# Editing an antibody Fv against an archaeal YbaK domain

The surface this antibody covers is a patchwork of short helices, strands and loops, where hydrophobic side chains lie among charged ones and stretches of backbone are open to hydrogen bonding. It belongs to a YbaK/prolyl-tRNA synthetase associated region from Archaea, possibly one domain of a larger protein. Every complex described here is a model, and every outcome is predicted from such models rather than measured.

Target sequence: MKGVEWLRRYIKEECIDAEIIEVGKASTVNEAAKELSCSKREIIKSVVLVAEGEAVVAIVDGSSSVDLKRVEKLIGKNVRIARREEVLQLTGFPAGGVPPVGHDCRVFIDERVLKNERVYGGGGDERHLLSISPSEIVRVGAAVVRIRK

Starting design: VH: EVQLQESGPSLVKPSQTLSLTCSVTGDSITSDFWSWIRKFPGNKLEYMGYIFSDGSTNYHPSLKSRISITRDTSKNQYYLQLNSVTTEDTATYYCARLPYDYWGQGTSVTVSS VL: DIVLTQSPATLSVTPGDSVSLSCRASQSVKQQLHWYQQKSHESPRLLIKYAFIRESGIPSRFSGSGSGTDFTLSINSVETEDFGMYFCQQSLGRAWTFGGGTKLEIK

Here is the predicted structure of the unmutated complex.
């Protein structure tokens, strides 16, 4: 299992402009935004999808949700949201802690996320968040597309 | 509609600094990646570098000692400075928002005595 | 630096032929590979982004495939307006690069 300490090493080794932040439980977008005193637009969700056997991570801001039909249209496959029990095997991270980087899944990031200078996503487990520049998510291989509703 | 327009001198002498401006309308340069690309005689393209929404930059390693990309967000403009030019810097220079398909029309720059 | 090697350097074809242009990366670029067309005296035009996603307004005769290190741009039934230069470009990491180009010309 990839956890917080694995993610910390990965960030350092890849020279990613990111920082892991320890928090109280921040299991919702509203809770994370309050904990960090930031906008919901600055919170990002790493939504794990299954596209006919392929793991795909779709990243949208906290004010939006993933449009599965847009993702299906982009990749030409049927798409569903991964079940909670699938997330660990698909990404190496536990559900509720999936970061925007550090897994080997194909990654789509919504265009609007790039309007932020800095965003906050999963930090490897439920008690950590990752502060990261969206440009770093793109740099390590995310495709910039419109995938939000 | 997003539009980009290059402006600057068409002739620069060797050893001088080439300075170009990209003027952007239709969207703010405080989001996404804003790039400079050049096309040499002989149809070779070189990606020179970009400035990102947070003001951070990345440059092609071969240019890193001579290039600067900056911006003025109040004017919605971003800039290229290329120091110590030689005749090998003669090219058509483009500003672009990549990988989105927004390009300027290009400006031809000749470096000559 | 990630070097993109395009082959062939020149393709001479008759309108109606179908062609494939190759782009090979010196190391994996994942899905971060894009294809551009440039005709004489024009700015480059994006055809395919992220290996396979056709840009809006691009005819369906253009398609892209590949991942990692080996990528292909396919043009089914070349039309006269398709002649010109074709470039691949990668956007992985900090040093984004172009390939050397393939010239598509009339036989």
């Amino acid at each position: 299992m990839k956890g917080v300490e694995w993610l910390r090493r990965y960030i350092k080794e890849e020279c990613i402009d990111a920082e892991i932040i320890e928090v109280g439980k921040a299991s919702t977008v509203n809770e994370a935004a309050k904990e960090l005193s930031c906008s919901k637009r600055e919170i990002i969700k790493s939504v794990v999808l299954v596209a006919e056997g392929e793991a795909v991570v779709a990243i949208v801001d906290g004010s939006s949700s993933v449009d599965l039909k847009r993702v299906e249209k982009l990749i030409g496959k049927n798409v569903r949201i991964a079940r909670r029990e699938e997330v660990l095997q698909l990404t190496g991270f536990p559900a509720g802690g999936v970061p925007p980087v550090g897994h080997d899944c194909r990654v789509f990031i919504d265009e609007r996320v790039l309007k932020n200078e800095r965003v906050y996503g999963g930090g490897g487990d439920e008690r950590h968040l990752l502060s990261i520049s969206p440009s770093e998510i793109v740099r390590v291989g995310a495709a910039v597309v419109r995938i939000r509703k | 509609e997003v539009q980009l327009q290059e402006s600057g001198p068409s002739l620069v002498k060797p050893s001088q600094t080439l300075s170009l401006t990209c003027s952007v309308t239709g969207d703010s340069i405080t989001s996404d990646f804003w790039s400079w690309i050049r096309k040499f005689p002989g149809n070779k393209l070189e990606y020179m570098g970009y400035i990102f929404s947070d003001g951070s930059t990345n440059y092609h390693p071969s240019l890193k000692s001579r290039i600067s990309i900056t911006r003025d967000t109040s004017k919605n403009q971003y800039y290229l400075q290329l120091n110590s030019v030689t005749t090998e810097d003669t090219a058509t220079y483009y500003c672009a928002r990549l990988p989105y398909d927004y390009w300027g029309q290009g400006t031809s720059v000749t470096v000559s005595s | 630096d990630i070097v993109l090697t395009q082959s062939p350097a020149t393709l001479s074809v008759t309108p109606g032929d179908s062609v494939s242009l190759s782009c090979r990366a010196s190391q994996s670029v994942k899905q971060q590979l894009h294809w551009y067309q440039q005709k004489s005296h024009e700015s480059p035009r994006l055809l395919i982004k992220y290996a396979f996603i056709r840009e809006s307004g691009i005819p369906s005769r253009f398609s892209g495939s590949g991942s990692g290190t080996d990528f292909t741009l396919s043009i089914n039934s070349v039309e006269t307006e398709d002649f010109g230069m074709y470039f691949c470009q990668q956007s992985l990491g900090r040093a984004w690069t172009f390939g050397g180009g393939t010239k598509l010309e009339i036989k």

Binder residues carry H: for the heavy chain or L: for the light chain, and target residues have no prefix. Numbering runs sequentially along each chain and follows no antibody scheme.

At the start, the heavy chain covers the target around Glu111 to Glu117 and Pro134 to Val138. The light chain follows Arg139 to Val144 and also reaches Cys15, Leu74, Ile75, Arg106 and Val107. Each step edits the best design so far and is judged against it.

## Step 1: L:Tyr50Ile

The calculation strongly disfavors L:Tyr50Ile, and the tyrosine stays. In CDR-L2, its ring rests against Ala143 and Val144, and it hydrogen-bonds to the Val144 backbone. Isoleucine is shorter and has no hydroxyl, so it probably cannot fill the same role. The variant yields no reliable bound model in which to check this.

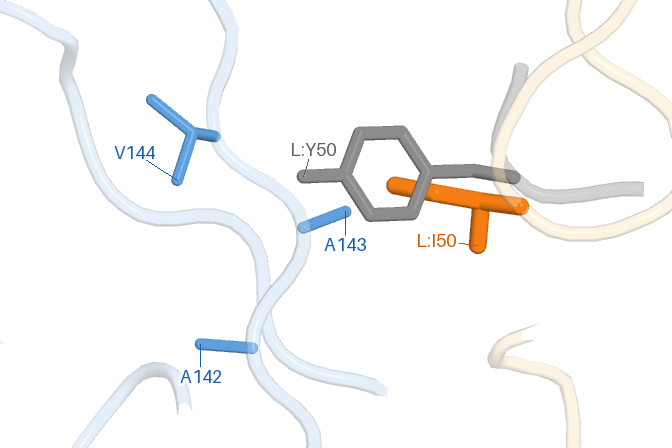
L:Tyr50Ile laid onto the earlier design's pose, with the old side chain gray, the new one orange, and target residues Ala142, Ala143 and Val144 blue. Each close-up shows one of several predicted models, with close polar atoms joined by dashes; some don't hold up in repeat predictions, and the text doesn't count them.

## Step 2: H:Asp27Glu

H:Asp27Glu leaves the prediction about where it was and is not kept. The CDR-H1 aspartate only grazes Lys115, whereas the longer glutamate forms a salt bridge with it. Elsewhere, H:Ser53 gains a hydrogen bond to the Leu114 backbone and L:Phe52 meets Arg106. Surface salt bridges often barely repay the cost of displacing water, which may be part of why nothing improves.

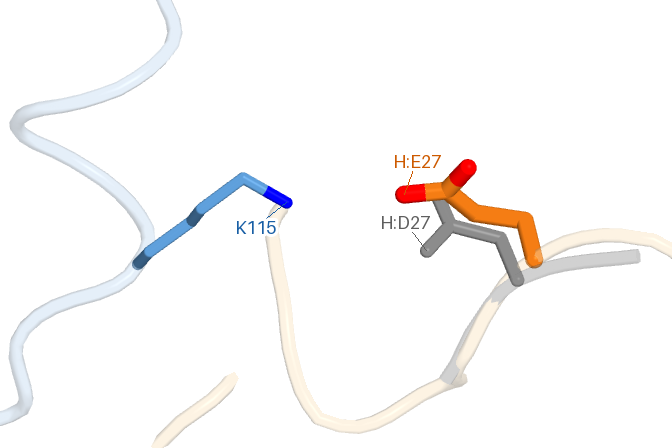
H:Asp27Glu with target residue Lys115.

## Step 3: H:Phe52Tyr

H:Phe52Tyr is favored by the calculation and becomes part of the best design so far. The CDR-H2 phenylalanine lies against Leu114, Pro134 and Ser135. Tyrosine still packs against Pro134 and Ser135 and now hydrogen-bonds to the backbone of Leu114 and Asn116, while neighboring H:Ser53 gains a bond to the Leu114 backbone.

That serine bond also appears in step 2 without benefit, so the new hydroxyl is the likelier cause. It seems to reach backbone partners while leaving the ring's packing largely intact.

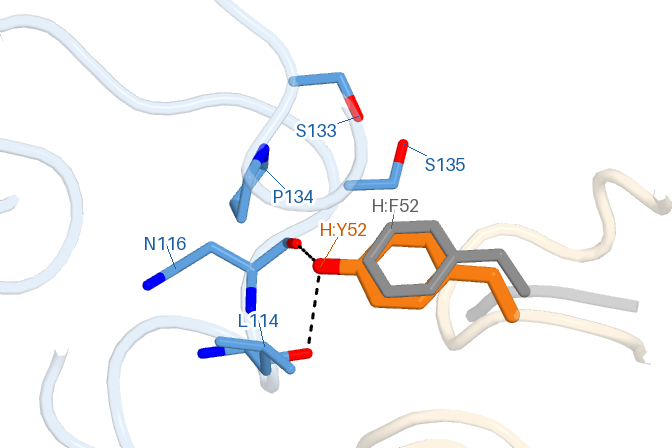
H:Phe52Tyr with target residues Leu114, Asn116, Ser133, Pro134 and Ser135.

## Step 4: H:Tyr100Phe

H:Tyr100Phe is heavily disfavored and is dropped. In the best design so far, this CDR-H3 tyrosine both touches Glu111 and hydrogen-bonds to it. Phenylalanine keeps the ring but offers a carboxylate no hydrogen bond donor. That is a plausible cause, although the variant cannot be placed on the target with any certainty.

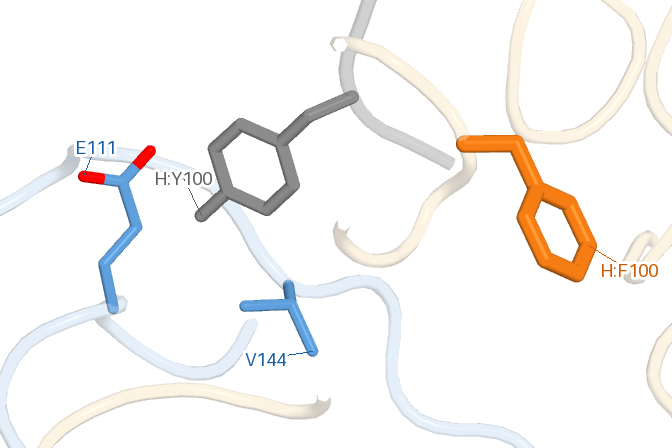
H:Tyr100Phe laid onto the earlier design's pose, with target residues Glu111 and Val144.

## Step 5: H:Asp54Ser

The calculation favors H:Asp54Ser by a wide margin, and the edit is carried forward alongside H:Phe52Tyr. Both the old and the new CDR-H2 residue sit against Glu117, so the contacts alone do not explain the gain. Charge offers a likely reason: aspartate puts a negative group beside a negative glutamate, while serine stays small and polar without that repulsion.

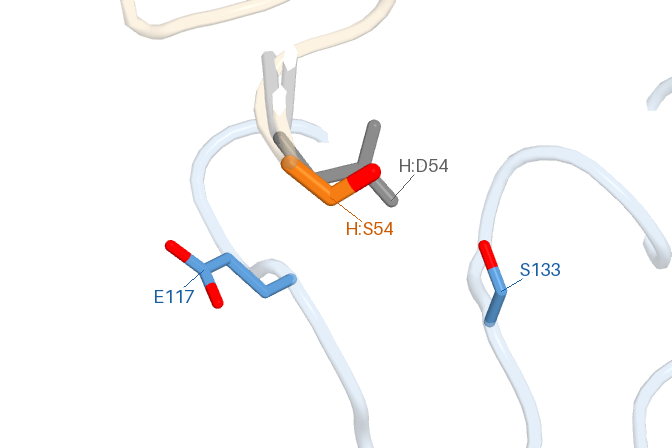
H:Asp54Ser with target residues Glu117 and Ser133.

## Step 6: L:Lys30Phe

With L:Lys30Phe, the design is strongly disfavored, so lysine remains. This CDR-L1 residue hydrogen-bonds to the backbone of Val140, whereas phenylalanine finds no lasting contact. Val140 lies at the end of a helix, where free carbonyl groups typically welcome a positively charged donor. An aromatic ring is presumably a poor substitute.

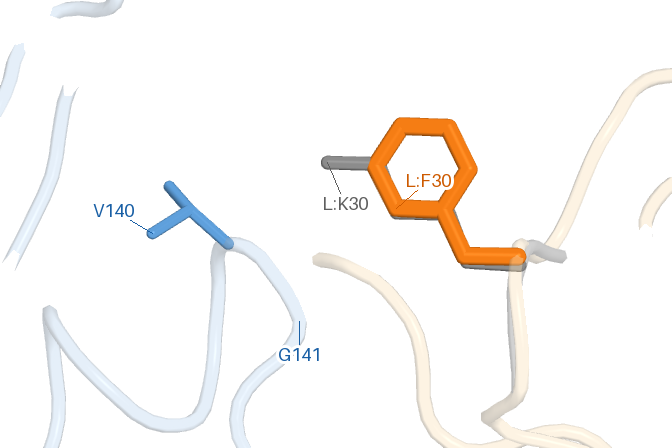
L:Lys30Phe with target residues Val140 and Gly141.

## Step 7: L:Tyr50His

L:Tyr50His is sharply disfavored by the calculation and is set aside. Histidine still touches Ala143 but loses both the packing on Val144 and the hydrogen bond to its backbone. L:Gln31 also loses contact with Arg106. Taken with step 1, this suggests that the site needs tyrosine's full reach, which neither a branched aliphatic group nor a smaller polar ring supplies.

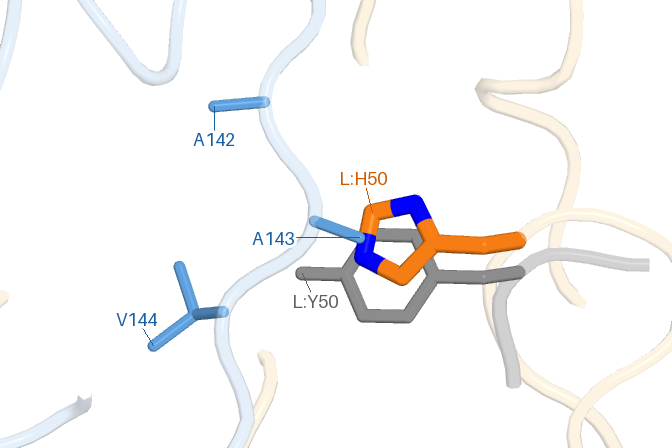
L:Tyr50His with target residues Ala142, Ala143 and Val144.

## Step 8: H:Pro99Ile

The calculation is indifferent to H:Pro99Ile, and proline is retained. This CDR-H3 proline has no persistent contact with the target, while isoleucine reaches Val144. The added hydrophobic contact may be too small to matter, or it may be offset by a looser loop once proline no longer restrains the backbone.

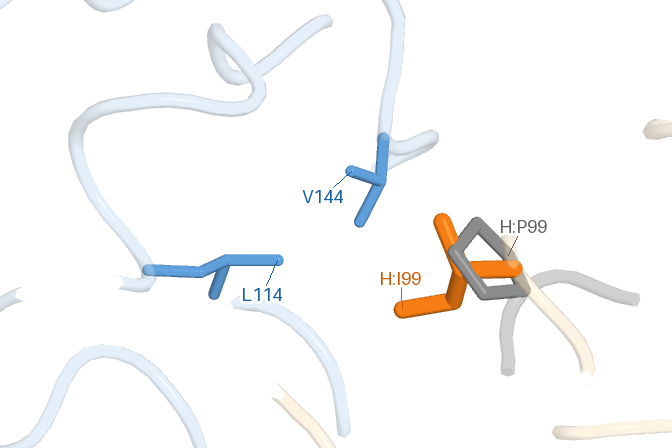
H:Pro99Ile with target residues Leu114 and Val144.

## Step 9: H:Ser31Val

H:Ser31Val is neither favored nor disfavored, so it is left out. The CDR-H1 serine brushes Leu114 and Lys115. Valine leans on Glu117 instead, and L:Gln32 picks up a hydrogen bond to the Val138 backbone. The design appears to exchange one peripheral arrangement for another of similar value.

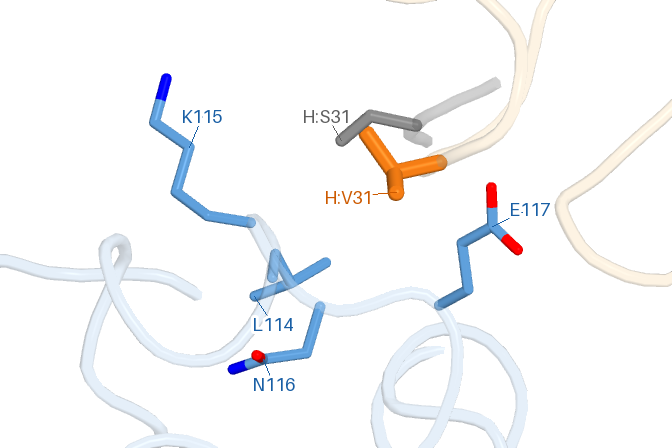
H:Ser31Val with the old binder laid onto the new pose, showing target residues Leu114, Lys115, Asn116 and Glu117.

## Step 10: L:Gln31Lys

The calculation disfavors L:Gln31Lys, and glutamine stays. In CDR-L1, it lies along Arg106 and hydrogen-bonds to the backbone of Val107 and Gly141. Lysine keeps the packing but loses those bonds and brings its positive charge close to the arginine. Either change could be responsible, and this step alone cannot separate them.

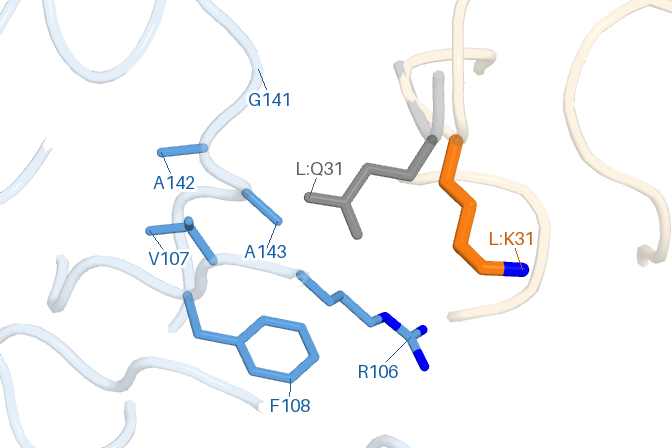
L:Gln31Lys with target residues Arg106 to Phe108 and Gly141 to Ala143.

## Step 11: H:Phe33Tyr

H:Phe33Tyr comes out disfavored and is not adopted. The CDR-H1 phenylalanine nestles against Leu114, Ser135 and Val138, but tyrosine keeps only the Ser135 contact. The hydroxyl probably fits poorly among the hydrophobic side chains and shifts the ring. Compare step 3, where the same substitution finds backbone partners: the value of a hydroxyl seems to depend on what surrounds it.

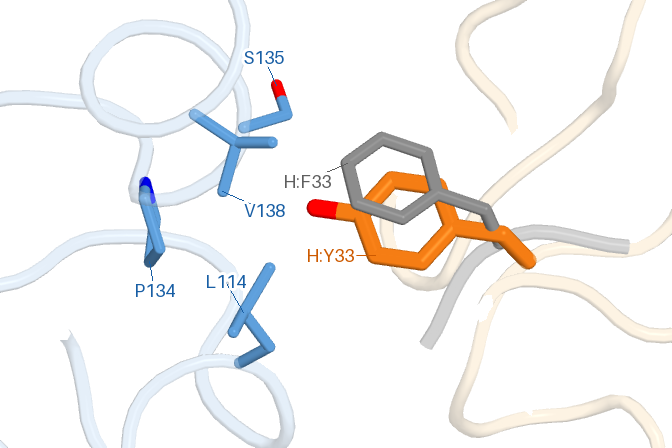
H:Phe33Tyr with target residues Leu114, Pro134, Ser135 and Val138.

## Step 12: L:Gln31Phe

L:Gln31Phe comes out about level with the best design so far, which stays unchanged. Phenylalanine preserves the contact with Arg106 while giving up the hydrogen bonds to Val107 and Gly141. Those bonds therefore look replaceable, perhaps because an aromatic ring pairs well with arginine. This also makes charge repulsion the more likely problem for lysine in step 10.

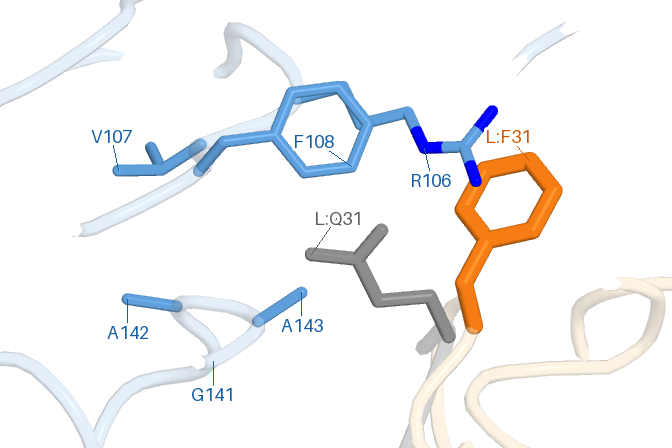
L:Gln31Phe with target residues Arg106 to Phe108 and Gly141 to Ala143.

## Step 13: L:Gly93Ser

L:Gly93Ser is strongly disfavored by the calculation and is discarded. The CDR-L3 glycine makes a backbone-to-backbone hydrogen bond with Arg139, while serine has no stable hold on the target. L:Gln31 also parts from Arg106. A new salt bridge from H:Asp32 to Lys115 and a hydrogen bond from L:Arg94 to the Cys15 backbone do not compensate.

Serine has the same backbone groups as glycine, so the effect is probably indirect. Its side chain may prevent a close approach or a loop shape that glycine allows.

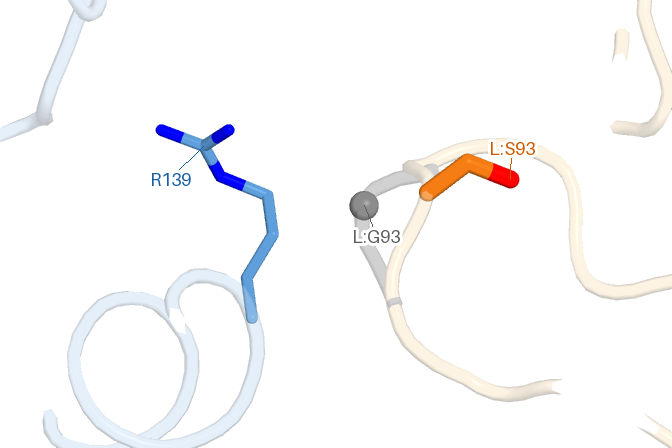
L:Gly93Ser with target residue Arg139.

## Step 14: L:Ile53Gly

The edit L:Ile53Gly is disfavored, and isoleucine is kept. This CDR-L2 side chain rests on Leu74, a contact that vanishes with glycine. L:Tyr50 also loses its bond to the Val144 backbone and L:Gln31 its packing on Arg106, although L:Gln32 gains a bond to the Val138 backbone. Isoleucine may both supply hydrophobic contact and steady the loop that presents L:Tyr50.

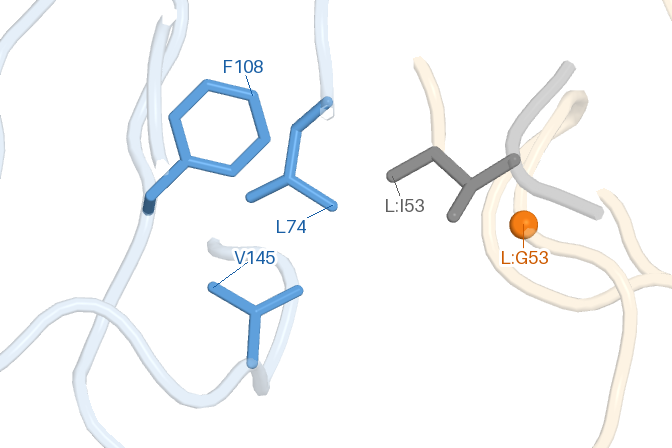
L:Ile53Gly with target residues Leu74, Phe108 and Val145.

## Step 15: H:Leu98Phe

The calculation favors H:Leu98Phe, which joins the best design so far. Neither leucine nor phenylalanine at this CDR-H3 position touches the target consistently, so direct contacts do not explain the result. The larger ring might improve packing within the antibody and support the binding loops, but that is conjecture.

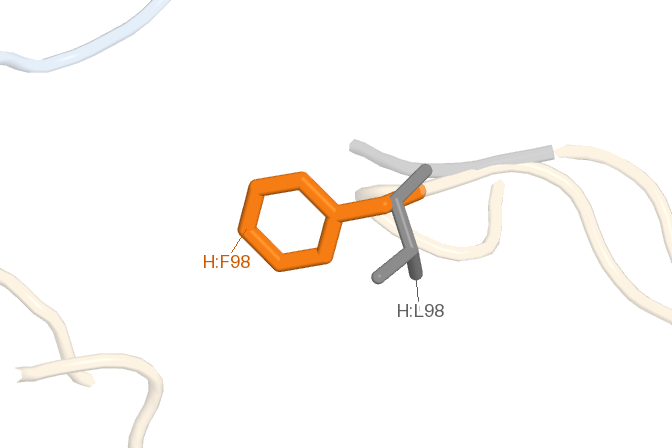
H:Leu98Phe, with no target residue near enough to be drawn.

## Step 16: H:Ser53Lys

H:Ser53Lys is disfavored by the calculation, so serine stays. The CDR-H2 serine hydrogen-bonds to the Leu114 backbone. Lysine bonds to the Lys115 backbone instead and lies against Lys115 and Asn116, while H:Ser31 loses the hydrogen bond it makes to Lys115 in the best design so far. The long, positive side chain may disturb a close fit that suits serine.

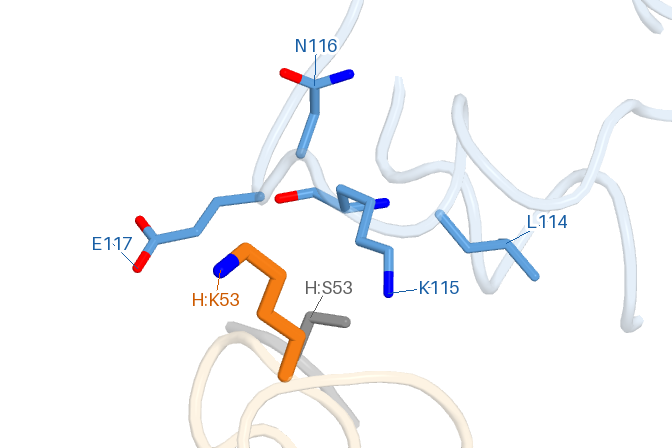
H:Ser53Lys with target residues Leu114, Lys115, Asn116 and Glu117.

## The final design: H:Phe52Tyr, H:Asp54Ser and H:Leu98Phe

The best design overall carries these three heavy-chain edits and the original light chain. The calculation strongly favors it over the start, and its interface is modelled with confidence.

Final design: VH: EVQLQESGPSLVKPSQTLSLTCSVTGDSITSDFWSWIRKFPGNKLEYMGYIYSSGSTNYHPSLKSRISITRDTSKNQYYLQLNSVTTEDTATYYCARFPYDYWGQGTSVTVSS VL: DIVLTQSPATLSVTPGDSVSLSCRASQSVKQQLHWYQQKSHESPRLLIKYAFIRESGIPSRFSGSGSGTDFTLSINSVETEDFGMYFCQQSLGRAWTFGGGTKLEIK

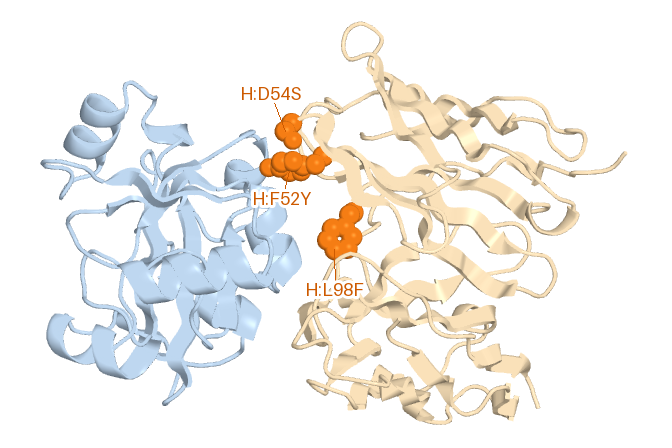
The whole final complex, with the target pale blue, the binder pale orange, and the side chains changed by H:Phe52Tyr, H:Asp54Ser and H:Leu98Phe as orange spheres.

## What this target wants from a binder

The predictions favor a binder that hydrogen-bonds to the target's exposed backbone while covering the hydrophobic side chains nearby. On the light chain, that means L:Tyr50 reaching Val144, a donor such as L:Lys30 at Val140, and L:Gly93 lying close to Arg139, with hydrophobic L:Ile53 on Leu74. Beside Arg106, L:Gln31 and L:Phe31 serve about equally well.

On the heavy chain, the predictions favor H:Tyr52 bonding to the Leu114 and Asn116 backbone, followed by small, neutral H:Ser53 and H:Ser54. They prefer the nonpolar ring of H:Phe33 against Leu114 and Val138, and H:Phe98 away from direct contact. They also favor keeping the hydroxyl of H:Tyr100, although its Glu111 contact is not a steady feature of the final model.

The changes to avoid, by these predictions, are placing like charges beside Glu117, Arg106 or Lys115, shrinking L:Tyr50 or L:Ile53, and giving L:Gly93 a side chain. Extra contacts from H:Glu27, H:Val31 or H:Ile99 bring no clear gain in predicted binding.